Target, an ATP-grasp domain-containing protein from Paenibacillus: MTYVGYRPNVPVPETNNKLFSQMRGNIIAVLPEYLGVNRNGQLSFFVKDGALRTFFRPECVEMINLLDDEPGGLTRKGLIDLLAALETALKKRKTILYADVILLYEADEDGSLAYLELNIRNQIHYAS

Starting nanobody, numbered sequentially along the chain: EVQLVESGGGLVQAGGSLRLSCVASGIPFLSEFVAWYRQPPGNERDWVATILDGGLYYADSVKGRFTVSRDNAKNTLYLQMNSLEPEDTATYYCWDADRKIWGQGTLVTVSS

Here is the predicted structure of the unmutated complex.
Amino acid sequence: MTYVGYRPNVPVPETNNKLFSQMRGNIIAVLPEYLGVNRNGQLSFFVKDGALRTFFRPECVEMINLLDDEPGGLTRKGLIDLLAALETALKKRKTILYADVILLYEADEDGSLAYLELNIRNQIHYAS
Amino acid sequence: EVQLVESGGGLVQAGGSLRLSCVASGIPFLSEFVAWYRQPPGNERDWVATILDGGLYYADSVKGRFTVSRDNAKNTLYLQMNSLEPEDTATYYCWDADRKIWGQGTLVTVSS
């Protein structure tokens, strides 16, 4: 089994700025549907050539709440804070060229951003 | 009874311009988190532009060509589309994110 490293087909960015802009656009596109609804969330992205190739949109998942609960999930300010934190995290690391990128977040009871995690899974491809 | 109603769509030649409007009814005002989306024929709905607390955000494919704006006195969200390309052909929807309501859409067709 032959191990083959990833080689880009196009000129690649020197930073994660383009990737951040693409991720931000997709987050803005879907998270408003879930504001005030889900206290935890996961967004999955596939990155190739330093740019977003696939965004795995969260499906419409209803949380069945068996108890009368207070509203949960990110507020508008929580979303703005999430985007700022993501930008900071991406600026701190080497350009992501080929990876699955998983964003995990949690909201506090008041809807502020409590937790943000960026999981980057570099893929290794095997050629026959 | 709460509705967002888009208008201003139509047939336009490539390189042309259109201005879309989205008027809210049944609510006193559009929220501070409003957006335009589009659905090309046979494809999924794609994000176009957003106003979030006065900040303006655009998809890469429309940046520099489209301008999102709002008139709070008229309870209306606008999308100015310039330098239209055939790839801009889609049904355009407005979205009030805080209220989680969609408009019914207005068709834009860009011919070559």

Every structure and outcome here was a computational prediction, with nothing measured at the bench.

## Mutant 1: Asp98→Trp

Once Asp98→Trp was introduced, the nanobody became a weaker binder in the prediction. The mutation replaced a small acid in CDR3 with a bulky aromatic ring. Neither version could be placed reliably on the target, so no contacts explained the loss. The starting design remained the parent sequence.

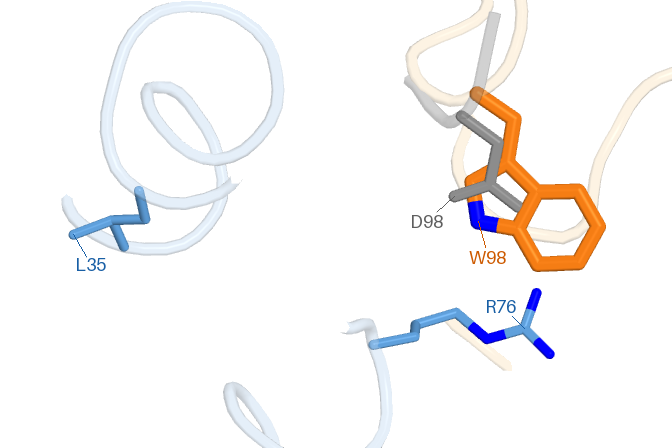
Asp98→Trp, with the old side chain in gray, the new one in orange, and target Leu35 and Arg76 in blue. The close-ups each come from a single predicted structure, whose polar contacts are dashed; the text follows the consensus of the predictions, so the two can differ.

## Mutant 2: Glu32→Arg, Leu52→Gln

Note: Glu32→Arg with Leu52→Gln was expected to weaken the complex. The pair reversed a charge in CDR1 and made a hydrophobic CDR2 position polar. The binding geometry was uncertain before and after, and neither mutation could be singled out. Both were dropped.

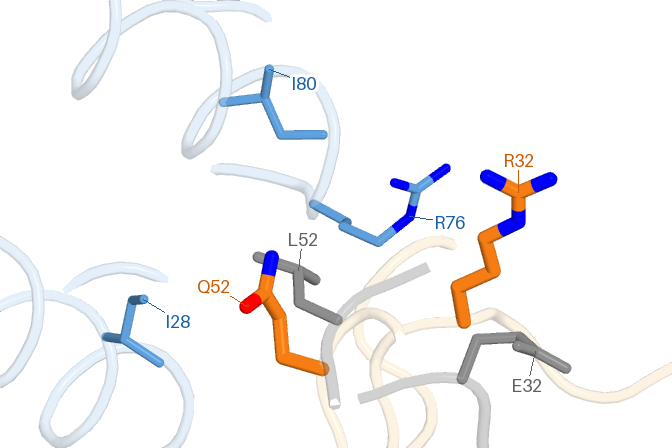
Glu32→Arg and Leu52→Gln, with target Ile28, Arg76 and Ile80.

## Mutant 3: Phe33→Val, Thr50→Glu

After Phe33→Val and Thr50→Glu, the binder showed about the same predicted affinity as the parent sequence. CDR1 lost an aromatic ring and CDR2 gained an acid, but there was still no dependable binding mode. A tie between such uncertain complexes said little about what either position tolerated, and the parent sequence stayed.

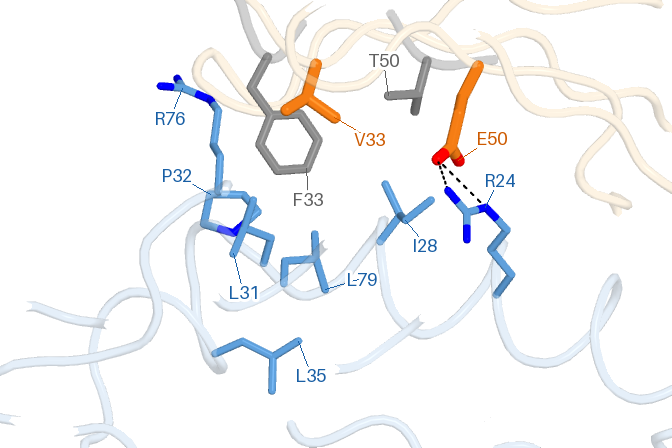
Phe33→Val and Thr50→Glu, with target residues including Ile28, Leu31 and Arg76.

## Mutant 4: Asp98→Glu

Where Asp98→Glu was made, predicted affinity climbed. With Asp98 the binder had no well-defined placement, whereas Glu98 lay against target Arg76 and formed a salt bridge with it. The charge was unchanged, so the extra methylene probably gave this CDR3 carboxylate the reach to pair with the arginine. That reading also fitted the earlier tryptophan, which offered size without charge. This mutant became the parent sequence.

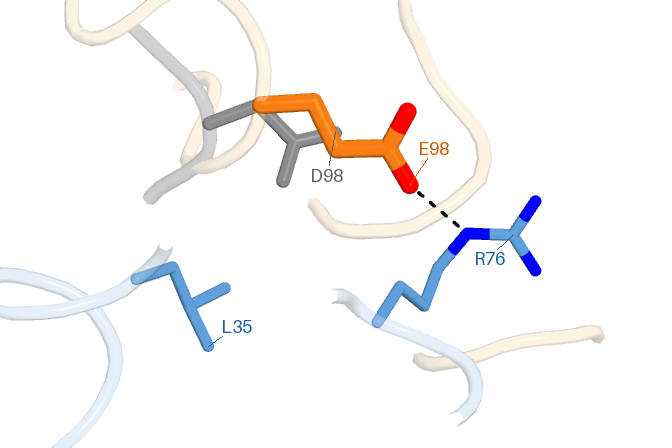
Asp98→Glu, with target Leu35 and Arg76.

## Mutant 5: Tyr57→Thr

Modelled binding with Tyr57→Thr worsened. In the parent sequence, this CDR2 tyrosine rested on Arg24 and Ile28, about a turn apart on a target helix. With threonine, the binder's position became uncertain. The short side chain probably could not cover the surface spanned by the ring, and Tyr57 was kept.

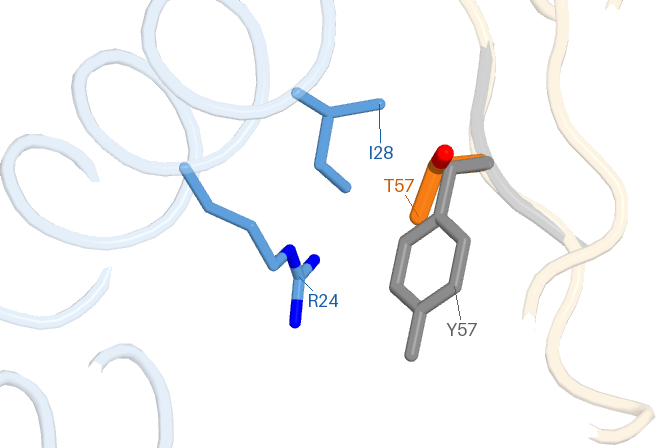
Tyr57→Thr overlaid on the parent's pose, with target Arg24 and Ile28.

## Mutant 6: Phe33→Glu, Leu52→Ile

Flagging Phe33→Glu with Leu52→Ile: predicted to be far looser than the parent sequence. Binder Phe33 had contacted target Pro32, Leu35, Arg76 and Leu79, while binder Leu52 met target Arg76 and Ile80. The mutant had no reliable docking. Placing a carboxylate among mostly hydrophobic residues was a plausible cost, even with an arginine nearby, although the altered branching at position 52 may also have mattered. Neither mutation was retained.

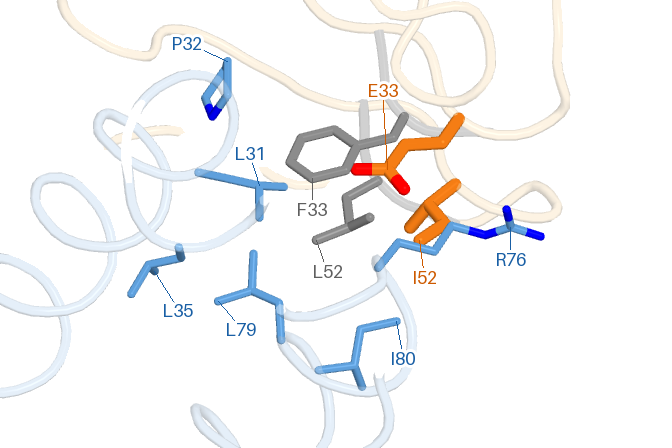
Phe33→Glu and Leu52→Ile, with target Pro32, Leu35, Arg76, Leu79 and Ile80.

## Mutant 7: Ala97→Phe, Lys100→Gln

Once Ala97→Phe and Lys100→Gln were introduced in CDR3, the nanobody became a tighter binder by computation. Ala97 had touched target Pro32, and the larger phenylalanine instead reached target Leu31, Thr75 and Arg76. Lys100 had hydrogen-bonded to the backbone of target Leu35, whereas glutamine only grazed target Gly36 and Val37.

Other contacts shifted too. Binder Phe33 left target Pro32 and Leu35 for Leu31. In the binder's framework, Tyr37 moved its hydrogen bond from the backbone of target Ala29 to that of Ile28 and settled against target Pro32. The gain may have come from this wider adjustment and could not be assigned to either mutation. Both were carried forward.

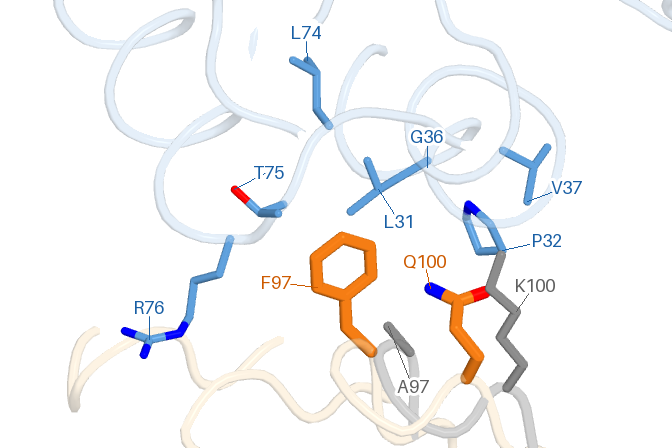
Ala97→Phe and Lys100→Gln, with target Leu31, Pro32, Gly36, Val37, Thr75 and Arg76.

## Mutant 8: Phe33→Leu

Note: Phe33→Leu was expected to strengthen the complex. Leucine kept this CDR1 position against target Leu31 and Arg76 but gave up the ring's contact with target Leu79. The contacts alone did not explain the improvement; perhaps a smaller hydrophobic side chain fitted more easily beside the arginine. Leu33 joined the parent sequence.

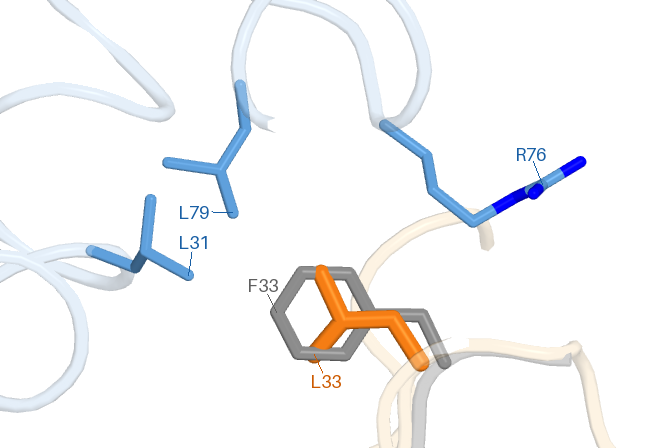
Phe33→Leu, with target Leu31, Arg76 and Leu79.

## Mutant 9: Gly55→Lys, Leu56→Pro, Phe97→Ala

After Gly55→Lys, Leu56→Pro and Phe97→Ala, the binder showed a gain in computed affinity over the parent sequence. CDR2 positions 55 and 56 made no persistent contact with the target before or after. Phe97 had leaned on target Gly36, Thr75 and Arg76, while the restored alanine merely brushed target Leu35. Binder Gln100 gained a hydrogen bond to the backbone of that same leucine.

Removing the ring may have let CDR3 settle against the target loop, and losing a glycine while adding a proline may have stiffened CDR2. These effects were not separated, but Phe97 was evidently dispensable in this setting. All three mutations were carried forward.

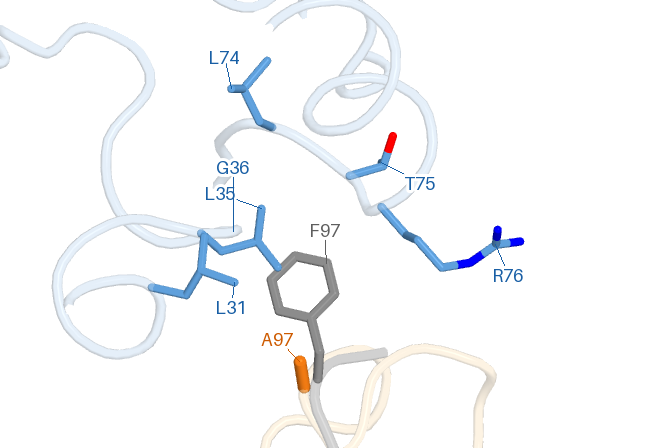
Phe97→Ala, with target Leu35, Gly36, Thr75 and Arg76.

## Mutant 10: Leu33→Ile, Leu52→Gln

Where Leu33→Ile and Leu52→Gln were made, predicted affinity fell sharply. Both binder leucines had lain against target Arg76, with Leu33 also meeting target Leu31 and Leu52 meeting target Ile80. The mutant could not be positioned with confidence. A polar amide may have suited that surface poorly, or isoleucine's branch near the backbone may have spoiled the fit. The parent sequence was unchanged.

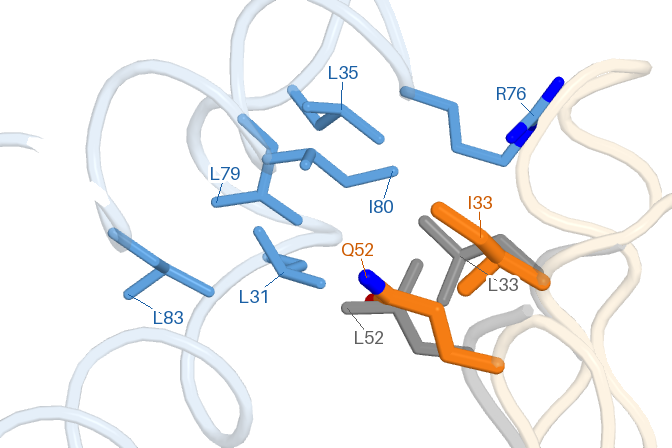
Leu33→Ile and Leu52→Gln overlaid on the parent's pose, with target Leu31, Arg76 and Ile80.

## Mutant 11: Glu98→Tyr

Modelled binding with Glu98→Tyr worsened greatly. The mutation removed the carboxylate that paired with target Arg76, and no clear binding mode remained. An aromatic ring can stack on arginine, but neither tyrosine nor tryptophan had helped here. Together with the aspartate result, this suggested a need for both negative charge and reach. Glu98 stayed.

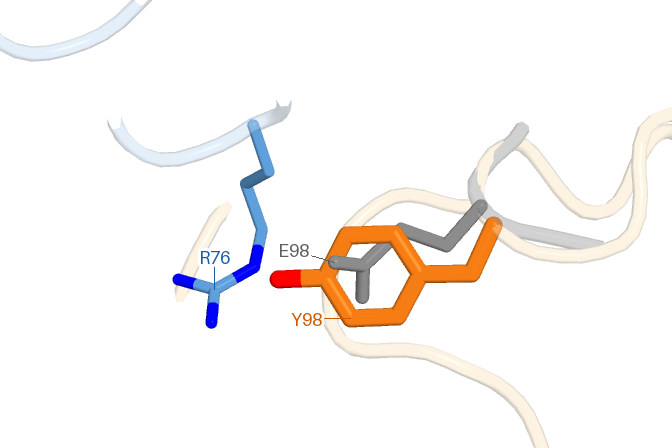
Glu98→Tyr overlaid on the parent's pose, with target Arg76.

## Mutant 12: Glu32→Trp, Thr50→Leu, Asp53→Tyr

Flagging Glu32→Trp, Thr50→Leu and Asp53→Tyr: expected to be much looser than the parent sequence. Glu32 in CDR1 and Asp53 in CDR2 had both touched target Arg76, with Asp53 forming a salt bridge, and binder Thr50 had sat against target Ile28. The mutant's placement was unresolved. Lost charge complementarity and crowding by larger side chains were both possible causes, and the set was discarded.

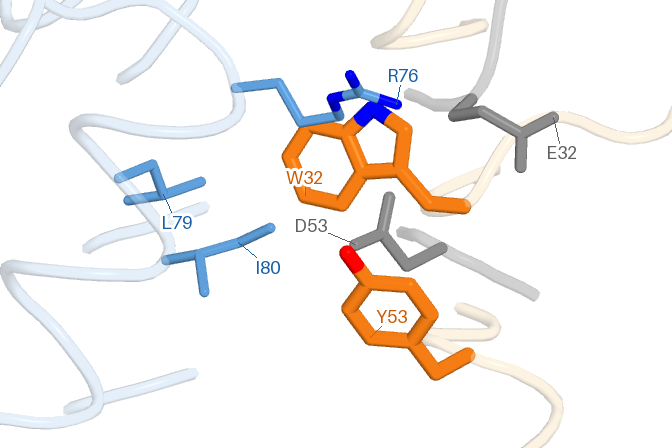
Glu32→Trp and Asp53→Tyr, with target Arg76, Leu79 and Ile80.

## Mutant 13: Asp53→Val

Once Asp53→Val was introduced, the nanobody became a far weaker binder in the prediction. Aspartate's close contact and salt bridge with target Arg76 gave way to a valine that only skimmed target Arg76 and Ile80. Binder Gln100 also lost its hydrogen bond to the backbone of target Leu35, so the disturbance extended from CDR2 to CDR3. This single mutation isolated the importance of Asp53, most likely through its charge, and the aspartate was kept.

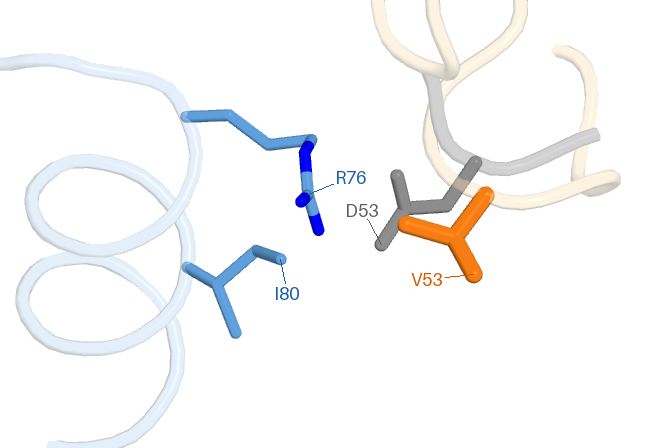
Asp53→Val, with target Arg76 and Ile80.

## Mutant 14: Glu32→Asp, Leu33→Gln, Asp53→Val

Note: Glu32→Asp, Leu33→Gln and Asp53→Val together were expected to weaken the complex severely. All the replaced residues had bordered target Arg76, and the mutant had no trustworthy pose. Asp53→Val had been very costly alone and might have accounted for the result. The effects of shortening the acid at binder position 32 and putting an amide beside target Leu31 therefore stayed unknown. None of the mutations was adopted.

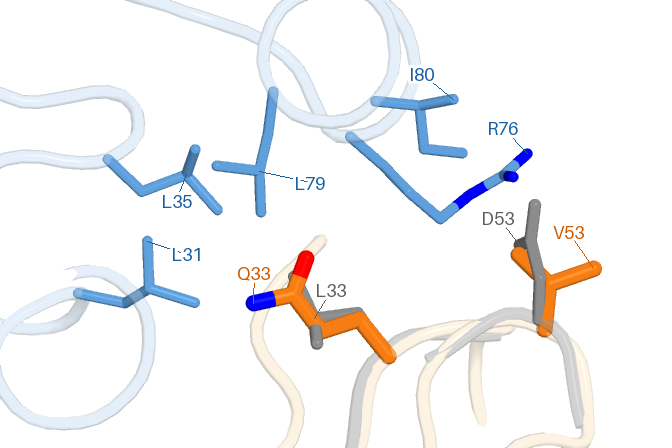
Leu33→Gln and Asp53→Val overlaid on the parent's pose, with target Leu31, Arg76 and Ile80.

## Mutant 15: Leu33→Ala, Thr50→Tyr, Leu52→Ser

After Leu33→Ala, Thr50→Tyr and Leu52→Ser, the binder showed a large loss in computed affinity and no longer docked convincingly. Alanine and serine removed much of the hydrocarbon that had met target Leu31, Arg76 and Ile80, while tyrosine added bulk where threonine had touched target Ile28. Gaps, crowding or both could have been responsible. The parent sequence stood.

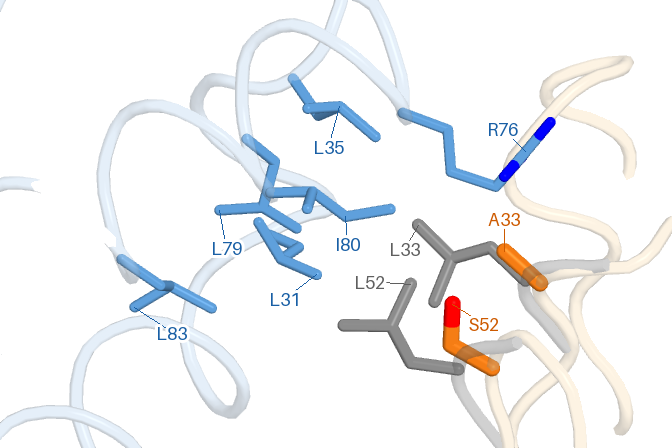
Leu33→Ala and Leu52→Ser overlaid on the parent's pose, with target Leu31, Arg76 and Ile80.

## Mutant 16: Glu32→Ser, Asp53→Tyr

Where Glu32→Ser and Asp53→Tyr were made, predicted affinity dropped steeply. Acids that had flanked target Arg76 became neutral, and the binding geometry was no longer defined. The loss matched every other mutant lacking Asp53, which pointed to the missing salt bridge, though a contribution from Ser32 could not be excluded. Both mutations were dropped.

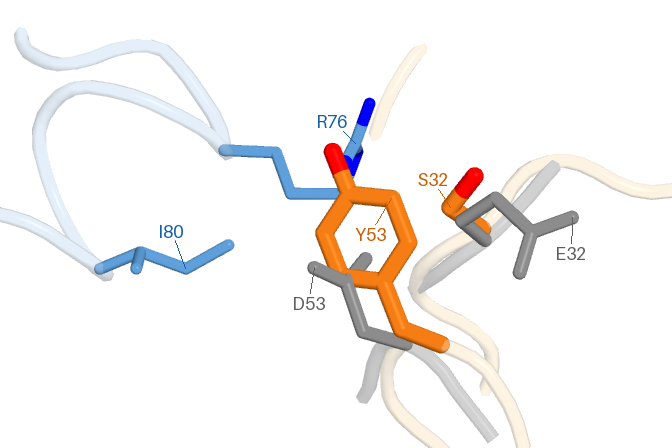
Glu32→Ser and Asp53→Tyr overlaid on the parent's pose, with target Arg76 and Ile80.

## Final design and target preferences

The best design was mutant 9, with far better predicted binding than the start and a confidently modelled interface. It carried Phe33→Leu, Gly55→Lys, Leu56→Pro, Asp98→Glu and Lys100→Gln, and position 97 had returned to alanine.

Final sequence: EVQLVESGGGLVQAGGSLRLSCVASGIPFLSELVAWYRQPPGNERDWVATILDGKPYYADSVKGRFTVSRDNAKNTLYLQMNSLEPEDTATYYCWDAERQIWGQGTLVTVSS

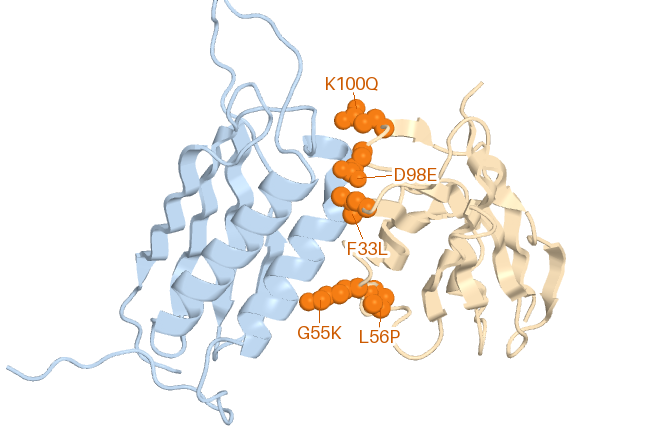
The whole final complex, with the target in pale blue, the binder in pale orange, and side chains that differ from the start as orange spheres.

The predictions favored a binder that surrounded target Arg76 with acids and hydrophobic side chains. Binder Asp53 and Glu98 formed the salt bridges, with Glu32 alongside. Binder Leu33 and Leu52 lay against the same arginine and extended to target Leu31 and Ile80, respectively, and leucine was preferred to phenylalanine at position 33.

Along the helical stretch from target Arg24 to Pro32, the favored design presented mainly aromatic side chains. Binder Tyr57 covered target Arg24 and Ile28, with binder Thr50 also meeting the latter. Binder Tyr37, Trp47, Trp95 and Trp102 lined this stretch as well, although they were never varied. Binder Tyr37 hydrogen-bonded to the target backbone at Ile28 and Ala29, and binder Gln100 did so at Leu35.

The clearest binder changes to avoid, by these predictions, were removing the charge at position 53 or 98, shortening Glu98 to aspartate, and trading the Tyr57 ring for a small side chain. Polar residues at 33 or 52, bulk at 50 and replacements of Glu32 were also disfavored, but that evidence came only from combined mutations.